Interviewer: The target is DOMON domain-containing protein Y73F4A.2 from Caenorhabditis elegans.

Its sequence is: KTCKYDSSDFEVYWRFANNSINMQFMNTDIKNNEWTGVGFGDDKNNFVGVFFMVSNNQVTVRTGSTTQHGPPTFTQSGTNTASVSTQALNYFPEDKTMSAVVQIPIQFNGRSLQSCQKWRFVKSGKIENGQLTRNDKSPKEKKVCPMECN

The starting minibinder is: MKSLEEMVVERIEEVAEKLGLSMEELIEKIEEKLSGFKDEFGKLVYEQVRKVKKEKPKSFEDFVERLAERFPEEDRPRALFYILVSLRRIEKE

Predicted complex (target, then binder):
Amino acid sequence: KTCKYDSSDFEVYWRFANNSINMQFMNTDIKNNEWTGVGFGDDKNNFVGVFFMVSNNQVTVRTGSTTQHGPPTFTQSGTNTASVSTQALNYFPEDKTMSAVVQIPIQFNGRSLQSCQKWRFVKSGKIENGQLTRNDKSPKEKKVCPMECN
Amino acid sequence: MKSLEEMVVERIEEVAEKLGLSMEELIEKIEEKLSGFKDEFGKLVYEQVRKVKKEKPKSFEDFVERLAERFPEEDRPRALFYILVSLRRIEKE
Repeated sequence: KTCKYDSSDFEVYWRFANNSINMQFMNTDIKNNEWTGVGFGDDKNNFVGVFFMVSNNQVTVRTGSTTQHGPPTFTQSGTNTASVSTQALNYFPEDKTMSAVVQIPIQFNGRSLQSCQKWRFVKSGKIENGQLTRNDKSPKEKKVCPMECN
Repeated sequence: MKSLEEMVVERIEEVAEKLGLSMEELIEKIEEKLSGFKDEFGKLVYEQVRKVKKEKPKSFEDFVERLAERFPEEDRPRALFYILVSLRRIEKE
């Protein structure tokens, strides 16, 4: 069974298999100097995530975590892309669309992703001086039990 | 990428139903949109879709399966995303 999060411009599908979460991302309303992504964790001030950044018509991937310093923003990120595997990373500029497939180990950035917990779907945010800033809207939250999506 | 193939089949079926198109009609429109990509990979996807179309697939699932099999495993997800983008271009007409 494939599980999904779906909004008008942002779709994420995932399956759990082989101690990994396989995620498929498609964002159809993202421009250069913006980012999109998914975060994992019940605590909005202390979670880990996978972030896609669009710049010069290209998509790059970062992973990261945040520490408590107030309301949620994605101005901080880790840069350990070796902790995830990416495929099909592409940007379609005429369509304002990015796509990606990411395999995320269930032991990710010091956290287990196996348990039921909140996932946070960020449709878009800004990139300023190489830093991720908070999006224009609060991330959408969904309780996800990945073991049910196999 | 089993889950991406399933997603593509679902989206093709949704678009066909929404627009009242037969399988042959929608595959023709997908081919048309693919012809508009200027990059090398997009051109390759276009060529393979044309070949699969000539094989007269029996269902959208069969079409997607045949298309995916024409690519090395590492390229299949990318090819399938070109199909999804083409579907969105069709819907925006």

Designer: Every structure and outcome here is computed by a prediction model, with no binding measured.

Interviewer: Is K2W, E6D and R88S together an upgrade over the starting binder?

Designer: No, it's a large predicted downgrade, so the start remains the incumbent. Binder E6 in helix 1 hydrogen-bonds to target T2, and binder R88 in helix 5 to target T28, while binder K2 only grazes target R15. Shortening both bonding side chains may cost those links, but the variant can't be placed reliably, and no single swap can be blamed.

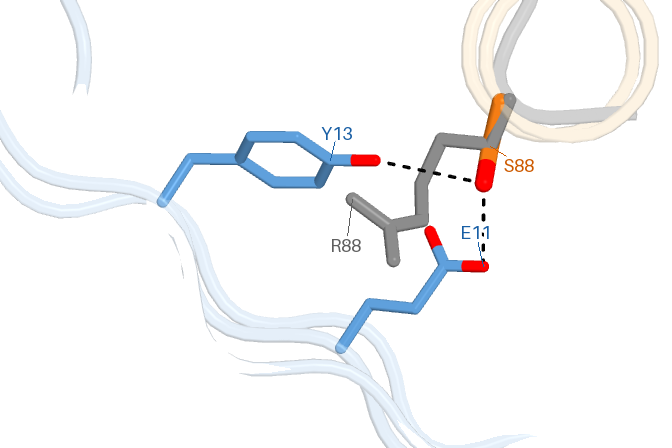
R88S near target E11 and Y13, with the old binder laid onto the new pose, the old side chain gray, the new one orange and target residues blue. These views use one predicted model apiece and draw its polar contacts as dashes; a bond that most other predictions lack is treated as absent in the text.

Interviewer: Rank F81I against the incumbent: which binds more strongly?

Designer: The variant is predicted to be stronger and becomes the incumbent. In helix 5, the phenylalanine lies against target M26, A88, S99, A100 and V101. Isoleucine keeps S99 and V101 and picks up target F92, while binder P77 and L84 reach target Q87 and Q24. A compact, branched side chain probably lets the helix settle better against these strands.

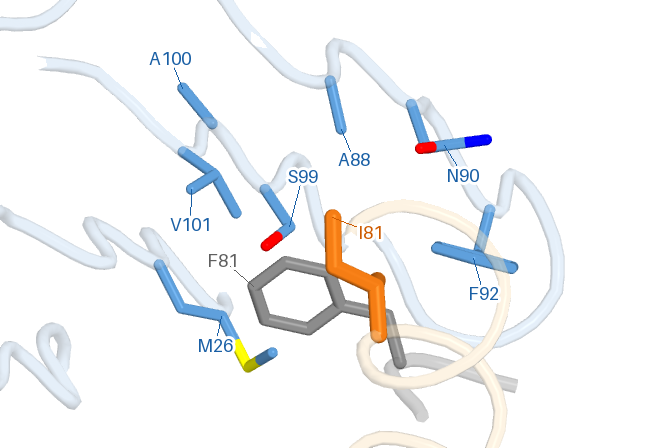
F81I with target M26, A88, F92, S99 and V101.

Interviewer: I only have budget for improved binding. Does M7V with V15Y and R78Q qualify?

Designer: It doesn't; predicted binding is flat, and the incumbent stays. Binder V7 keeps target Y13 but gives up methionine's contacts with target T2 and W14. Binder Q78 rests on target N90, which arginine only brushes. Binder position 15 makes no consistent contact either way.

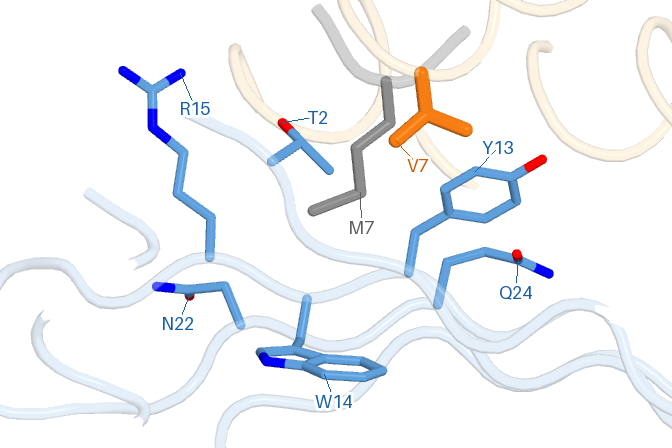
M7V with target T2, Y13 and W14.

Interviewer: Would S3T, R78Q and I81F hurt the binder's grip?

Designer: Yes, they are expected to weaken it, so they are dropped. Binder T3 gains a hydrogen bond to target T2, and binder Q78 meets target A88 and N90. But phenylalanine returns to its earlier patch and the binder shifts, separating its L4 from target Q24 and V101 and breaking its E6 salt bridge to target R15. Given round two, I suspect the ring.

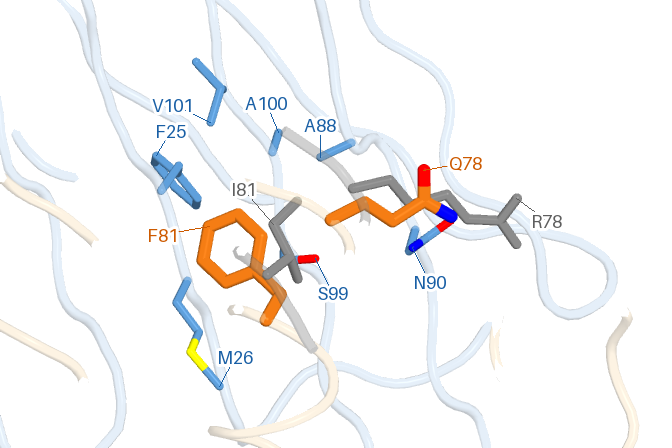
I81F and R78Q with target M26, A88, N90 and V101.

Interviewer: How would M7V, R11A and V85I change engagement with the target?

Designer: They greatly weaken predicted engagement, and the incumbent stands. Binder R11 forms a salt bridge with target E11 and a hydrogen bond with target Y13, both impossible for alanine's side chain. Binder M7 also touches Y13, and binder V85 sits on target F92. Trimming two neighbours on helix 1 may remove too much support, though there is no trustworthy placement to confirm that.

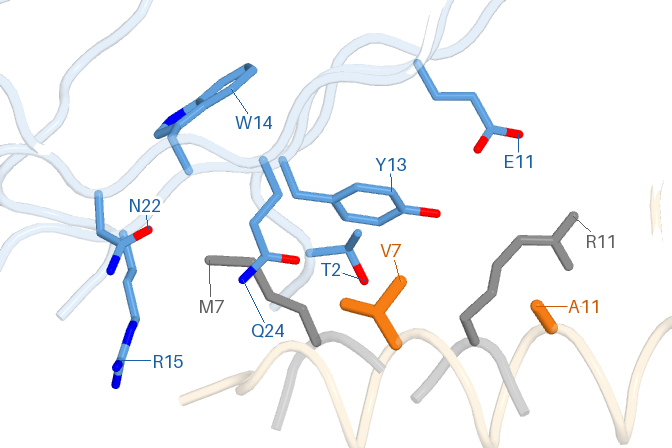
M7V and R11A with target T2, E11, Y13 and W14.

Interviewer: Suppose E61K, E73P and P77I were present. Would this be a poorer binder?

Designer: No, it is modelled as about equally good, and none is kept. Binder positions 61 and 73 have no stable contact before or after. Binder I77 holds target V101 but loses proline's contact with target Q87. Along helix 1, gains and losses seem to cancel.

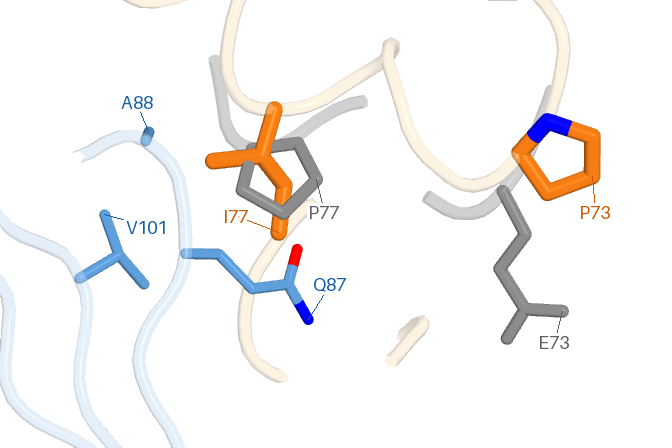
P77I and E73P with target Q87, A88 and V101.

Interviewer: Is M7V with E10D and E73P an upgrade?

Designer: Yes, it's a predicted upgrade, and all three carry forward. Binder V7 again touches only target Y13, binder D10 loses glutamate's faint touch on target T2, and binder P73 stays off the interface. Binder I81 gains target Q24, but that also happens in round three, so the contacts don't explain the improvement.

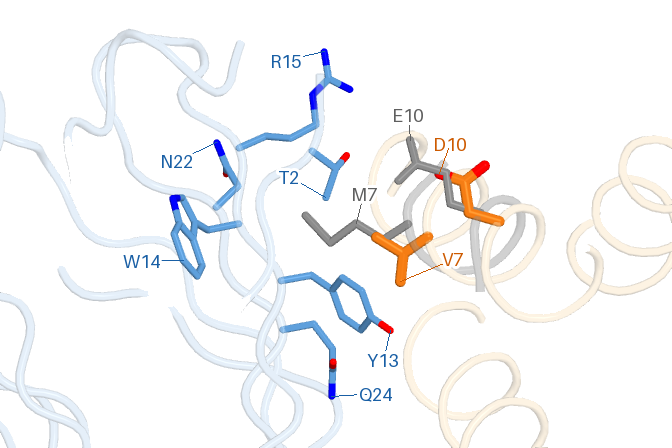
M7V and E10D with target T2, Y13, R15 and Q24.

Interviewer: Which binds more strongly, the incumbent or a variant with V7W, F37L and R89H?

Designer: Neither; they look equivalent in the prediction, so the incumbent stays. Tryptophan spreads over target Y13, W14, N22, M23, Q24 and V101 as the binder shifts. Meanwhile, binder loop residue 37 loses target F92, and binder H89 lacks arginine's salt bridges to target E94 and D95, histidine being shorter and mostly neutral. The extra packing may merely offset those losses.

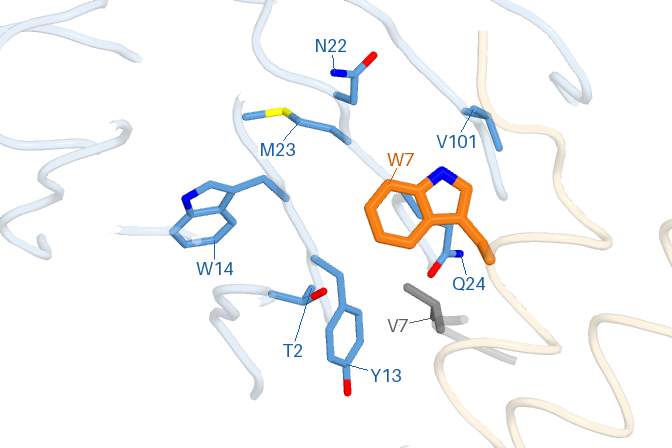
V7W with target Y13, W14, N22, M23, Q24 and V101.

Interviewer: Does V7M with E69S and I81F qualify for my budget?

Designer: It doesn't; computed binding goes down, and the set is discarded. Binder M7 adds target Q24, and binder position 69 remains out of contact. Binder F81 covers more of the target than isoleucine, yet salt bridges from binder E6 and E14 to target R15 and K4 disappear. Again, the bulky ring may interfere with how helix 1 sits.

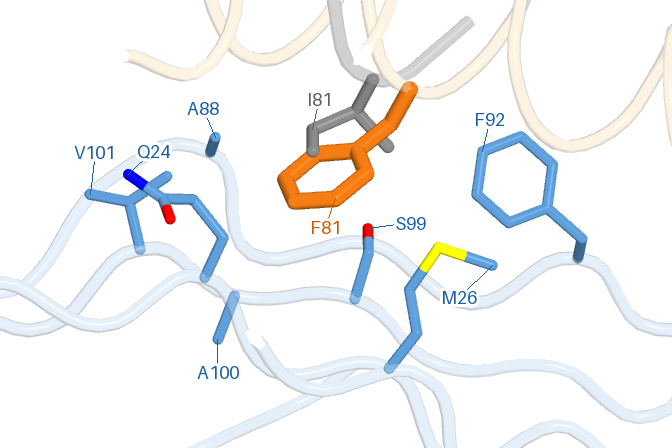
I81F with target Q24, M26, A88, F92 and V101.

Interviewer: Would S3V, R11A and P77V loosen the binder's grip?

Designer: No, they are predicted to improve it, giving a new incumbent. Where serine only skims target R15, binder V3 nestles against target A17 and N22. Binder V77 keeps target Q87 and adds V101. Binder A11 gives up the salt bridge to target E11 but still touches target Y13, and binder D10 gains a hydrogen bond to target T2. Small nonpolar side chains seem to fit these strands, although round five suggests that alanine's effect depends on its neighbours.

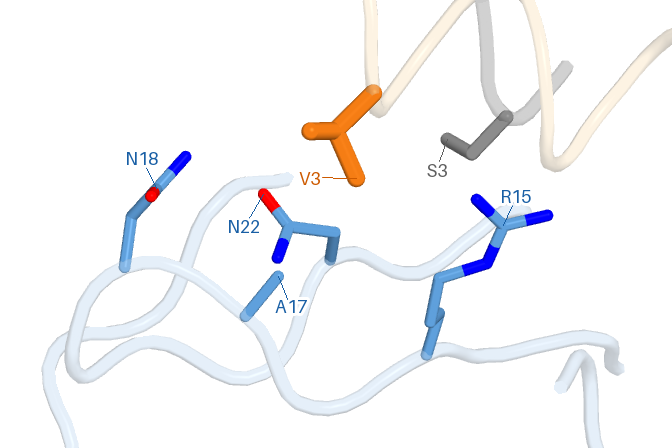
S3V with target R15, A17, N18 and N22.

Interviewer: What would V3S, L4N and V7M do to engagement?

Designer: They leave modelled engagement about unchanged and aren't adopted. Serine loosens valine's packing against target A17 and N22. Binder N4 keeps target V101 and trades target N22 for a hydrogen bond to target Q87. Binder M7 reaches beyond target Y13 and W14 to R15, N22, M23 and Q24, perhaps compensating.

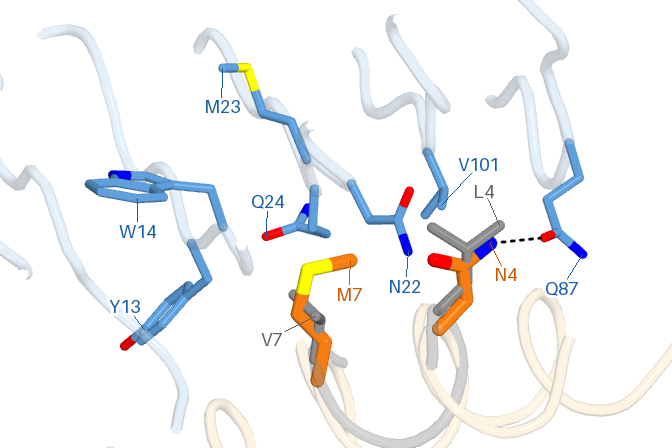
V7M and L4N with target Y13, W14, N22, Q87 and V101.

Interviewer: Suppose the binder carried A11Y, V77W and L84Y. Would it be poorer?

Designer: Yes, far poorer by prediction, so the incumbent holds. The binder docks differently. Its Y11 loses alanine's contact with target Y13, its W77 leaves target Q87 and hydrogen-bonds to target Q24, and its Y84 touches target T28 as well as M26. Three large aromatics together probably cannot fit the previous arrangement.

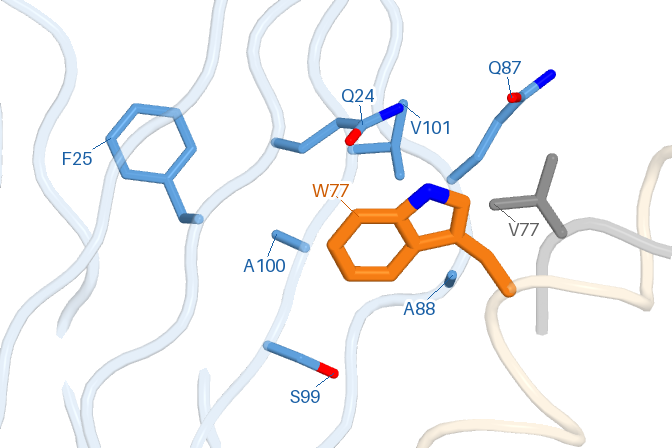
V77W with target Q24, Q87 and V101.

Interviewer: Is E14Q with R78W and R89A an upgrade?

Designer: No, it's a steep computed downgrade and is set aside. In the incumbent, binder E14 pairs with target K4, binder R89 pairs with target E94 and D95, and binder R78 hydrogen-bonds to target N90. The swaps remove all three charges and add a bulky ring. Losing those polar links is a plausible cause, but the variant has no dependable placement to inspect.

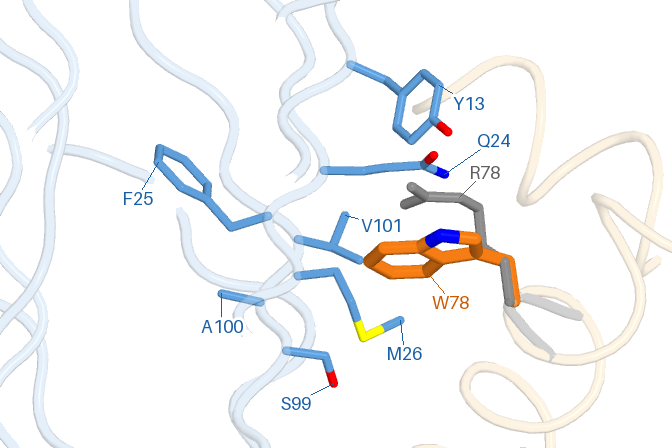
R78W near target Q24, M26, S99 and V101, with the old binder laid onto the new pose.

Interviewer: Rank L4H, D10E and I81L together against the incumbent. Which is stronger?

Designer: The incumbent is expected to bind more strongly, and it stays. Binder H4 exchanges target N22 for a hydrogen bond to target Q87. Binder E10 preserves aspartate's links to target T2 and R15. Binder L81 trades target F92 for S99, and binder K18 loses its salt bridge to target D6. Isoleucine's branching may suit this spot better, though that swap isn't isolated.

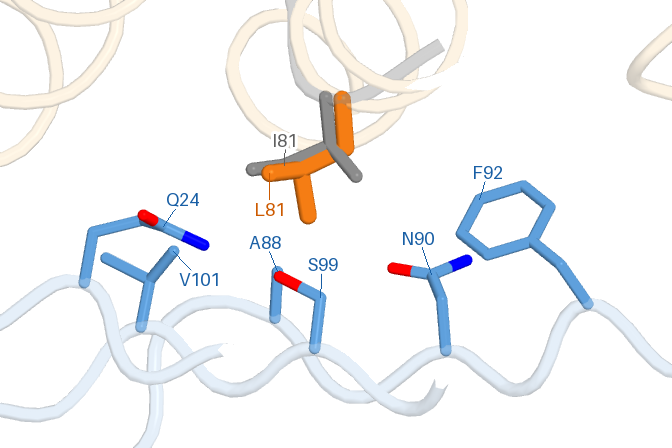
I81L with target Q24, F92, S99 and V101.

Interviewer: Does K2T with R78Q and V85I earn a place in my budget?

Designer: It does; predicted binding goes up slightly, and all three are kept. Binder position 2 has no lasting contact either way. Binder Q78 preserves the hydrogen bond to target N90 and adds packing against target A88. Binder I85, one carbon larger than valine, extends from target F92 to D95 and T97. Either could supply the small gain.

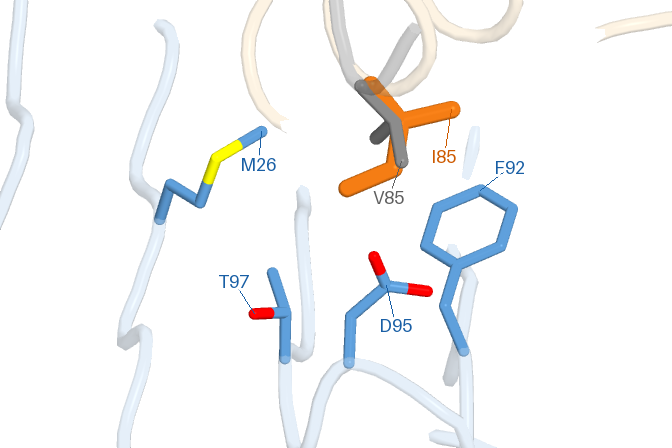
V85I with target M26, F92, D95 and T97.

Interviewer: Which design comes out best overall?

Designer: This incumbent, which is predicted to bind far better than the start, with a confidently modelled interface. It carries K2T, S3V, M7V, E10D, R11A, E73P, P77V, R78Q, F81I and V85I.

Its sequence is: MTVLEEVVVDAIEEVAEKLGLSMEELIEKIEEKLSGFKDEFGKLVYEQVRKVKKEKPKSFEDFVERLAERFPPEDRVQALIYILISLRRIEKE

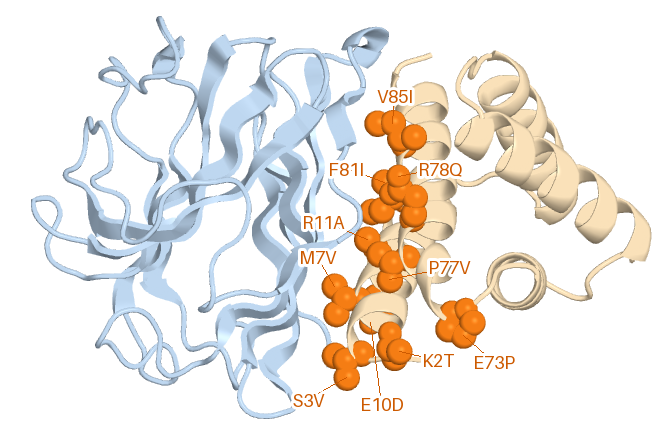
The whole final complex, with the target pale blue, the binder pale orange and side chains that differ from the start as orange spheres.

Interviewer: What does this target want from a binder?

Designer: The predictions favor two helices laying compact nonpolar side chains on the target's strands. On helix 1, binder V3 and L4 sit around target N22, and binder V7 and A11 on target Y13, though position 7 can accept larger residues. On helix 5, binder V77, I81, L84 and I85 cover target V101, F92 and M26. Isoleucine at 81 has the clearest support, as the only swap tried alone.

They also favor complementary polar groups around that core: acidic binder E6 and D10 facing target R15, binder E14 facing target K4, basic binder K18 and R88 facing target D6 and E11, and binder R89 facing target E94 and D95. Binder position 78 suits a hydrogen-bonding partner for target N90.

They disfavor phenylalanine at binder position 81, several new aromatics at once, and stripping several polar links together. Avoid judging a swap outside its context, too: M7V, R11A and V85I fare very badly together in round five, yet all three belong to the best predicted design.